A binder for this site on the CcdB family protein from Sphingomonas sp. faces a problem of mixed chemistry. Nonpolar side chains lie among charged residues and loop backbone, and any polar group that the binder covers needs a replacement for the water it loses.

Target sequence: MAQFDAVKLRSGEFVVVLQSDLVDYLPTRLVAPLVPIDEAPSKVDRLNPIVTIDGRQYLIAVHLAATVPARQIGPTEMMLRDYDFMIKAALDILISGF

The starting design is a minibinder of 80 residues: MDMELQIIISEFVHDLEKRGVESADIRRKGERLERAFLRFEEKGIDEEKMRQIKRESERFKKGEITAEEFLRAVERIVDN

Predicted starting complex, target first:
């Protein structure tokens, strides 16, 4: 499991890992939910980049980022490394406002 | 922001990234598009203008127009 991997938690939630690989020794992981766009609110924020996973569109709910125990992380469903700029840009808005 | 507009921004940014555009330029162009869409929302989203913007977005994705041409088209549609 690596930064920007899309994974399922043991509870079944679909999330993207935001945690840097440099700190993957920590017992926790910062994650954000991946919400299918047909289940998302009709109004969204610039914190909510849209990604495509296996032909389906998901919203990354960066504003709902949360920490989970590392043991809750299941196997990687897809690597979202190709979206790294867009995801980092959303995190920059949340953390730094720009 | 309206979901359809956020989708267009996300796809635009991702397409620029895939084409190897420099990160600073992607940020500038993405912010420019976002500013146009904020003005669009302030004026009230007109359905015909939304359809025009979606058509231009598809032309950009297909390589029929450049990023600059797309941004200028969106700004014309929104501001007129």
């Amino acid at each position: 499991m690596a930064q920007f991997d899309a994974v399922k938690l043991r509870s079944g939630e679909f999330v993207v890992v935001l945690q840097s690989d440099l700190v993957d020794y920590l017992p926790t992981r910062l994650v954000a939910p991946l919400v299918p766009i047909d289940e998302a609110p009709s109004k969204v924020d610039r914190l909510n980049p849209i990604v495509t996973i296996d032909g389906r569109q998901y919203l990354i709910a960066v504003h709902l980022a949360a920490t989970v125990p590392a043991r809750q992380i299941g196997p990687t469903e897809m690597m979202l490394r190709d979206y790294d700029f867009m995801i980092k840009a959303a995190l920059d808005i949340l953390i730094s406002g720009f | 922001m309206d979901m359809e507009l956020q989708i267009i921004i996300s796809e635009f940014v991702h397409d620029l990234e895939k084409r190897g555009v420099e990160s600073a330029d992607i940020r500038r162009k993405g912010e420019r598009l976002e500013r146009a869409f904020l003005r669009f929302e302030e004026k009230g989203i007109d359905e015909e203008k939304m359809r025009q913007i979606k058509r231009e977005s598809e032309r950009f994705k297909k390589g029929e127009i450049t990023a600059e041409e797309f941004l200028r088209a969106v700004e014309r549609i929104v501001d007129n």

All structures here are computed, and changes in binding reflect how a structure prediction model rates each interface, with nothing measured. Each mutant is made from the working design, the best so far, and compared with it.

## Mutant 1: E11Y

E11, in the binder's first helix, hydrogen-bonds to the target's Q57. Under E11Y, predicted binding to the target is worse. The mutant cannot be placed reliably, so it is only an inference that a bulky ring suits this polar spot less well than a carboxylate.

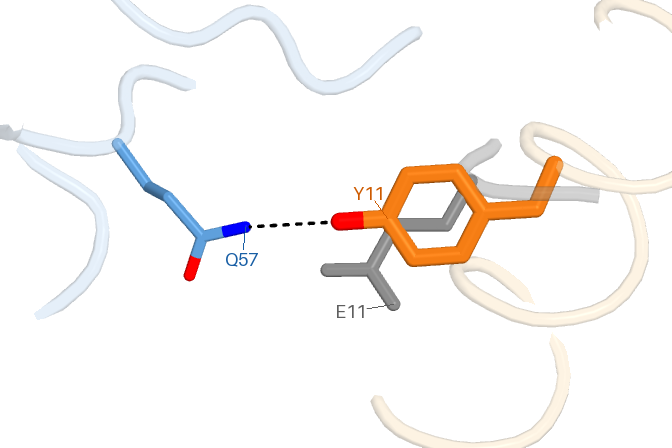
E11Y beside target Q57, with the old side chain gray, the new one orange and the target's residues blue. Dashes in these pictures mark polar contacts in a single prediction; some don't hold up in repeat predictions, and the text doesn't count them.

## Mutant 2: D2S

D2, in the binder's opening loop, grazes target S42 and K43. D2S is predicted to be affinity-neutral and is not kept. The serine just brushes target S42 and V44, suggesting a peripheral position. Elsewhere, binder E31 gains a salt bridge to target R46, while binder E11 loses its bond to Q57.

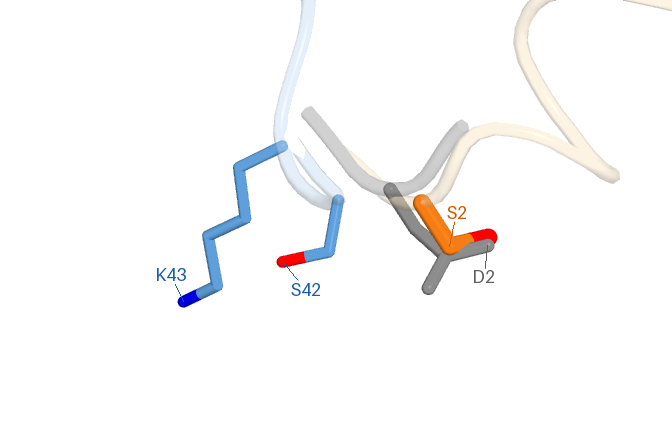
D2S with target S42 and K43.

## Mutant 3: S10L

The binder's S10, in the first helix, hydrogen-bonds to the backbone of target I50 and rests against I50 and M86. Swap in S10L and the model expects a weaker binder. No dependable pose emerges. Leucine lacks the hydroxyl and probably needs more room than the site offers.

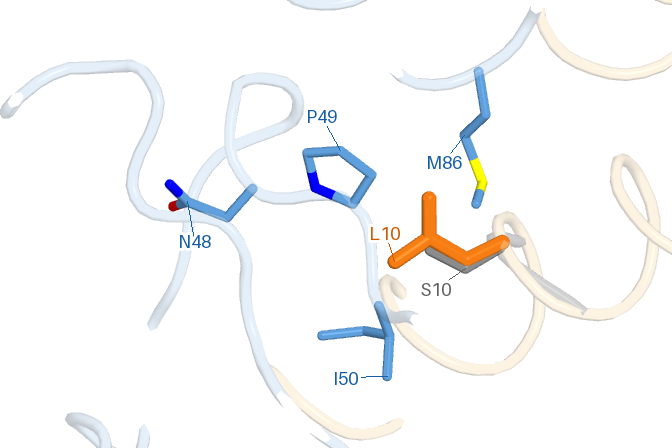
S10L laid onto the earlier design's pose, with target N48, P49, I50 and M86.

## Mutant 4: S10T

S10T keeps the hydroxyl that bonds to the target's I50 backbone and adds a methyl group. This mutant is computed to bind the target less well than the working design. Its placement is also uncertain. A hydroxyl alone seems insufficient, perhaps because the branch crowds a close approach.

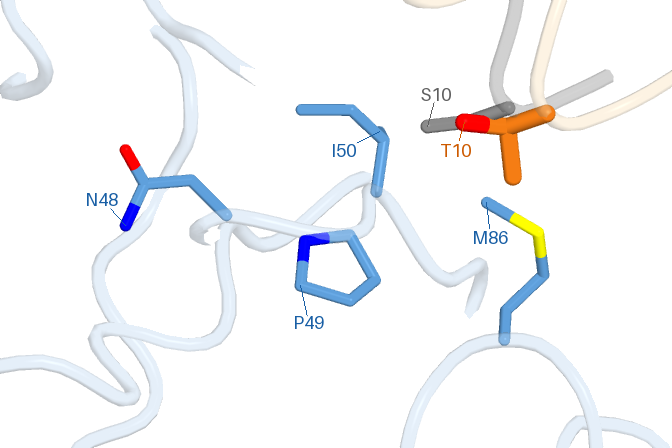
S10T with target N48, P49, I50 and M86.

## Mutant 5: Q6Y

Q6, in the binder's first helix, lies against target V44, N48 and I50 and hydrogen-bonds to the N48 backbone. With Q6Y, modelled binding declines. The model finds no convincing arrangement; a rigid ring plausibly cannot reach backbone groups as a flexible amide does.

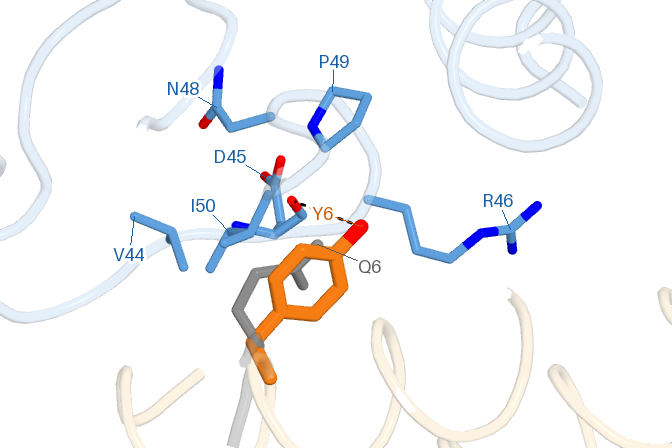
Q6Y with target V44, D45, R46, N48, P49 and I50.

## Mutant 6: E31R

E31, in the binder's second helix, has no consistent contact with the target, and E31R reverses its charge. The prediction marks this substitution as strongly affinity-enhancing, and the mutant becomes the working design.

R31 lies against target F85, and the whole binder shifts. Its Q6 now hydrogen-bonds to the backbone of target D45 and I50 and leaves V44. Binder M1 and M3 give up their backbone bonds to target V44 and S42, although M3 settles against S42. Arginine's long chain and flat guanidinium suit an aromatic neighbour, but the gain may owe as much to the rearranged interface.

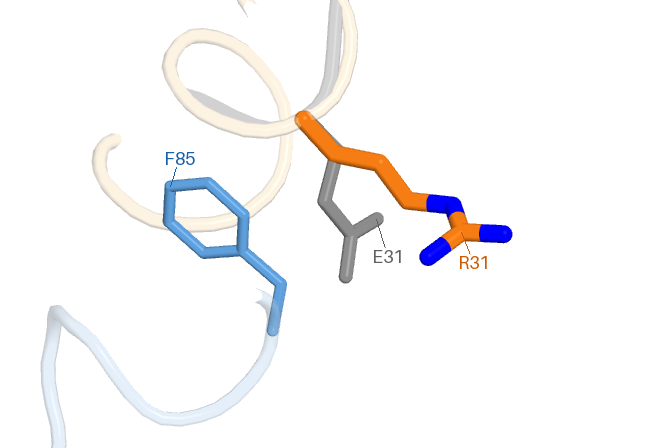
E31R with target F85, the old binder laid onto the new pose.

## Mutant 7: S10A

In the new pose, binder S10 touches target I50 and V51, hydrogen-bonds to T52, and bonds through its own backbone to Y83. Remove its hydroxyl with S10A and the binder is predicted to end up far weaker. Alanine keeps these contacts except the T52 bond, which points to that bond as the main loss. Binder I9 also leaves target M86, while binder R27 gains a salt bridge to target D82.

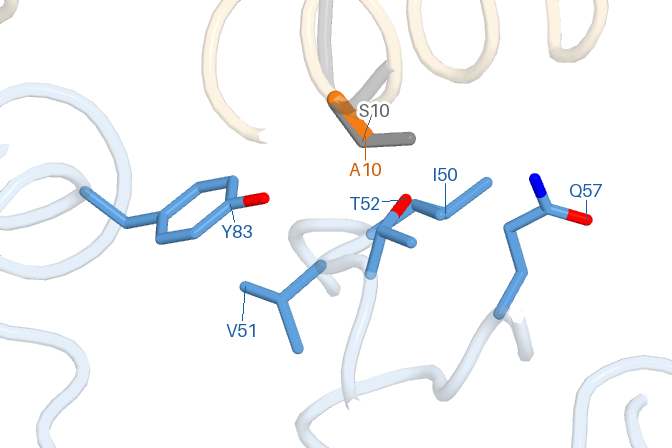
S10A with target I50, V51, T52, Q57 and Y83.

## Mutant 8: V13I

V13, in the binder's first helix, nestles among target D82, Y83 and F85. The V13I mutant is modelled as a much poorer binder than the working design. Isoleucine retains only F85, and the pose shifts: the starting backbone bonds of binder M1 and M3 return, and Q6 loses its bond to target I50. One extra carbon appears enough to unseat a close fit.

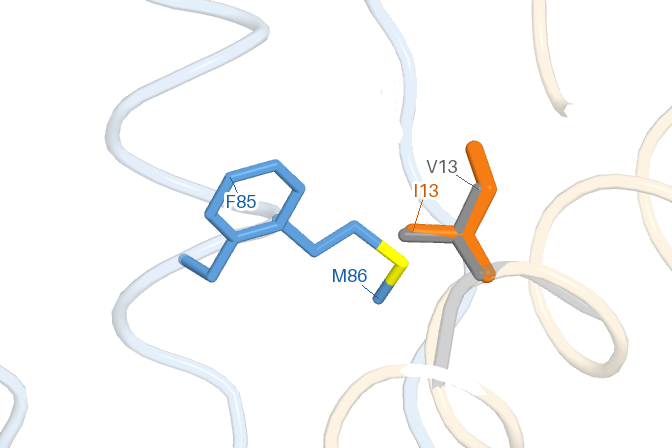
V13I with target F85 and M86, the old binder laid onto the new pose.

## Mutant 9: Q6F

Binder Q6 now bonds to the backbone of target D45 and I50 and leans on I50. Under Q6F, computed binding is far worse. No pose can be trusted, but phenylalanine's side chain cannot make those bonds. Together with Q6Y, this suggests a need for a slender polar group.

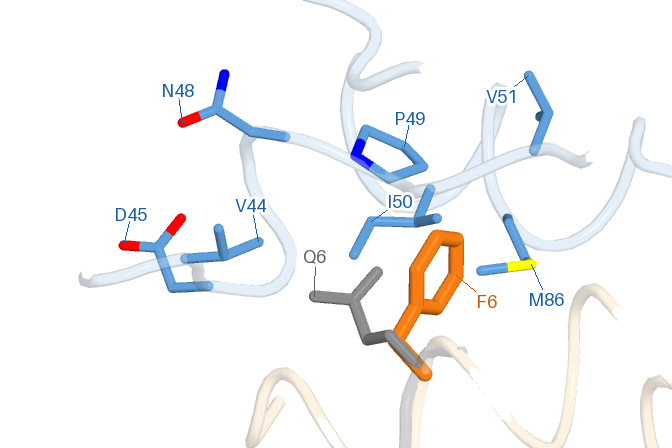
Q6F laid onto the earlier design's pose, with target residues including D45, N48, I50 and M86.

## Mutant 10: E11T

Binder E11 only skims target T52 and Q57 in the working design. E11T registers as affinity-reducing in the prediction. Threonine skims the same residues, and binder M1 gains contact with target R46. These contacts do not explain the decline.

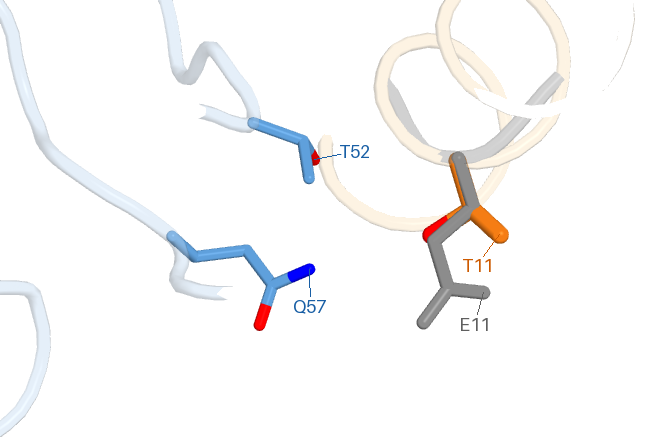
E11T with target T52 and Q57.

## Mutant 11: E17R

E17, in the binder's first helix, sits against target D82, bringing like charges together. Swap in E17R and the binder is expected to bind about as well as the working design, so E17 stays. Arginine reaches target M78 and M79 and hydrogen-bonds to the M79 backbone. Water may screen the original repulsion, leaving little to gain.

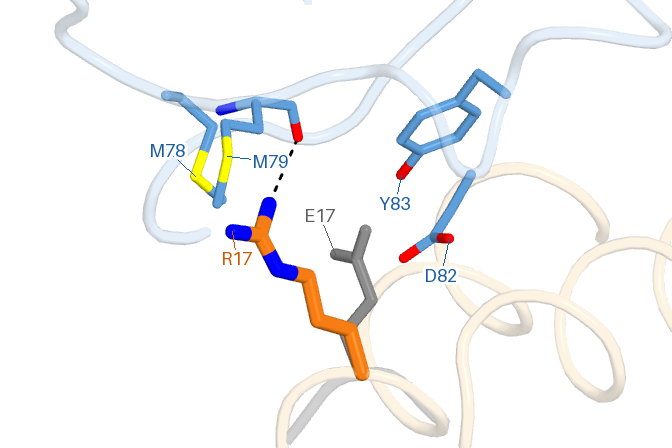
E17R with target M78, M79, D82 and Y83.

## Mutant 12: H14G

H14, in the binder's first helix, rests on target T52. Toward the target, the H14G mutant is predicted to be a worse binder than the working design. Glycine makes only faint contact with target Y83. The likely costs are the lost packing and a less stable helix.

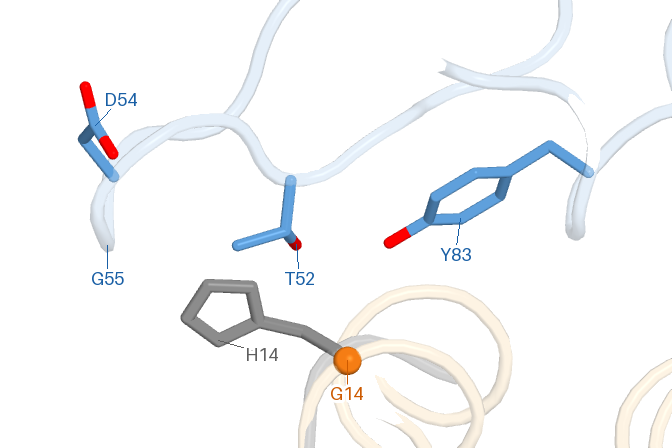
H14G with target T52, D54, G55 and Y83.

## Mutant 13: R27Y

R27, in the binder's second helix, contacts target D82 and D84 and forms a salt bridge with D84, despite the target's positive R81 nearby. With R27Y, modelled binding falls sharply. The mutant's position is unresolved, but a neutral ring cannot supply the salt bridge, which probably accounts for much of the loss.

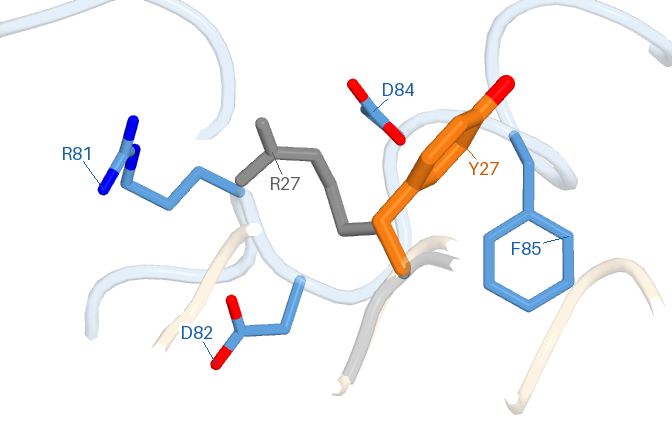
R27Y laid onto the earlier design's pose, with target R81, D82, D84 and F85.

## Mutant 14: R27E

R27E puts an acid in place of the same binder arginine, the partner of target D84. The computed effect is strongly affinity-reducing. Again no reliable pose appears. Repulsion from target D82 and D84 presumably outweighs any attraction to R81, and both substitutions here argue for a positive charge.

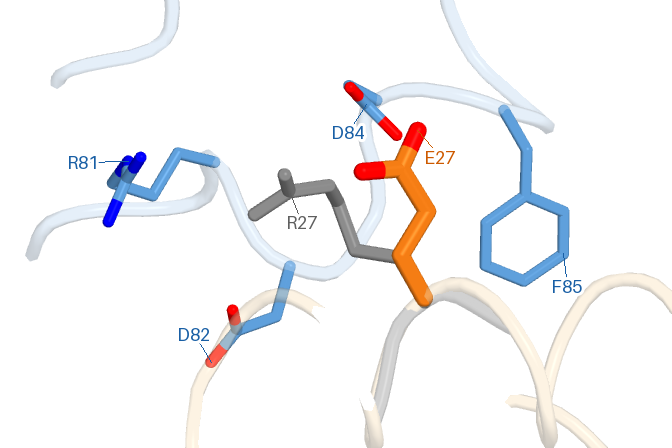
R27E laid onto the earlier design's pose, with target R81, D82, D84 and F85.

## Mutant 15: M1Y

M1, at the tip of the binder's opening loop, lightly brushes target V44, D45 and R46. Introduce M1Y and the binder comes out weaker in the model. Tyrosine does settle against target R46, so the contacts leave the loss unexplained.

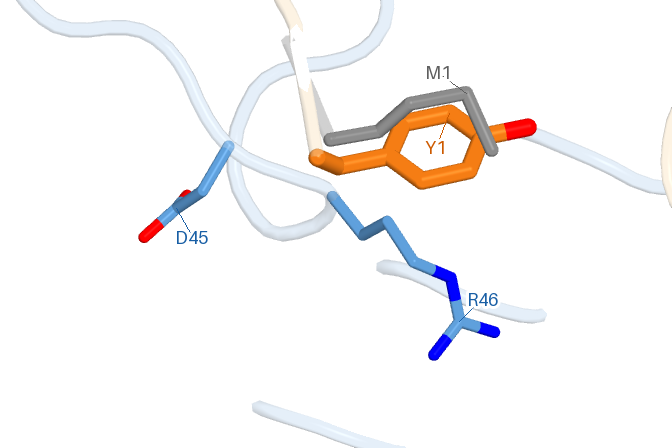
M1Y with target D45 and R46.

## Mutant 16: S23A

S23, in the binder's second helix, hydrogen-bonds to target D82. The S23A mutant is expected to bind the target far less well than the working design. Alanine meets target F85 in a shifted pose. As with V13I, the starting backbone bonds of binder M1 and M3 return, and here Q6 loses its bonds to target D45 and I50. The hydroxyl seems to help hold the whole binder in register.

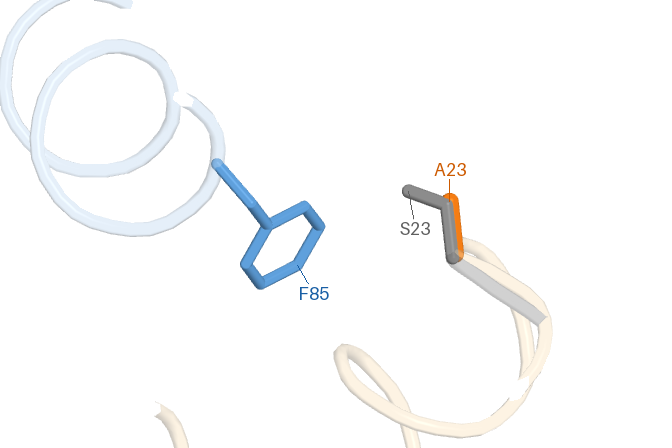
S23A with target F85, the old binder laid onto the new pose.

## Mutant 17: S10G

S10G removes the binder side chain that touches target I50 and V51 and bonds to T52. Under this substitution, predicted binding is far worse. Only the bond from the binder's backbone to target Y83 survives. Across all the substitutions at this position, serine appears to be favored for combining a hydroxyl with small size.

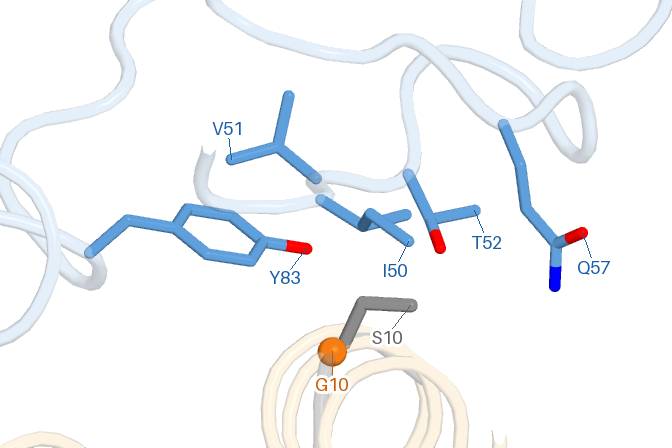
S10G with target I50, V51, T52, Q57 and Y83.

## Mutant 18: E34Y

E34, in the binder's second helix, lies against target F85; its starting salt bridge to target R46 is absent in the working design. E34Y is predicted to be affinity-enhancing and is carried forward. Tyrosine spans target R46, F85 and M86, while binder M1 gains contact with R46 and binder Q6 with M86. A broad ring probably covers this largely nonpolar patch better than a carboxylate does.

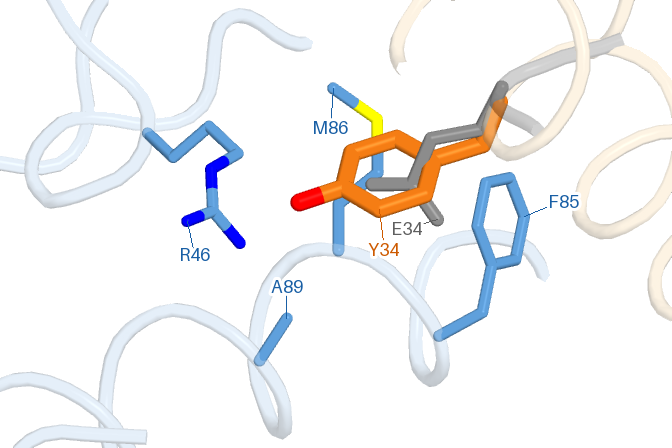
E34Y with target R46, F85, M86 and A89.

## What the site favors

The best design overall is E31R+E34Y. Its predicted binding is far better than the starting design's, although the modelled interface is only moderately confident.

Final sequence: MDMELQIIISEFVHDLEKRGVESADIRRKGRRLYRAFLRFEEKGIDEEKMRQIKRESERFKKGEITAEEFLRAVERIVDN

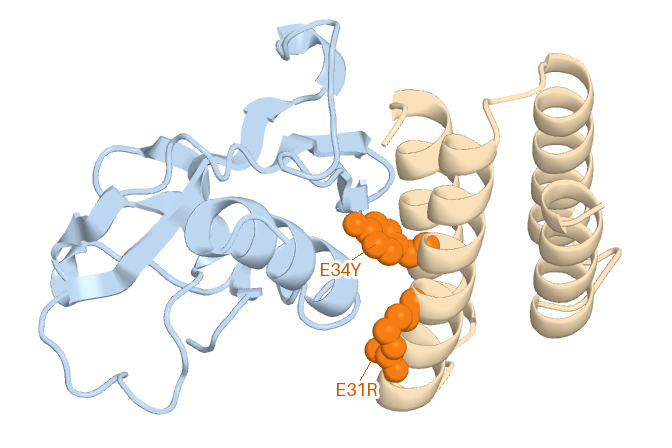
The whole final complex, with the target pale blue, the binder pale orange and the side chains of E31R+E34Y as orange spheres.

On the binder's first helix, the predictions favor precisely sized side chains: a glutamine at 6 to reach the backbone of target D45 and I50, a serine at 10 to bond to target T52, and a valine at 13 to fit among target D82, Y83 and F85. Binder H14 adds packing against T52. Binder M3, I7 and I9 contribute nonpolar contacts, though none is tested by substitution.

On the second helix, they favor a hydroxyl at 23 and a positive charge at 27, facing target D82 and D84. Farther along, they prefer arginine at 31 and tyrosine at 34 to glutamates around target F85.

The changes to avoid, by these predictions, are aromatic rings at binder positions 1, 6, 11 and 27, added bulk at 10 or 13, loss of the hydroxyl at 10 or 23, threonine at 11, glycine at 14 and an acid at 27. The modelled site favors a binder that covers the F85 patch broadly while keeping its closely fitted hydrogen bonds and its salt bridge to target D84.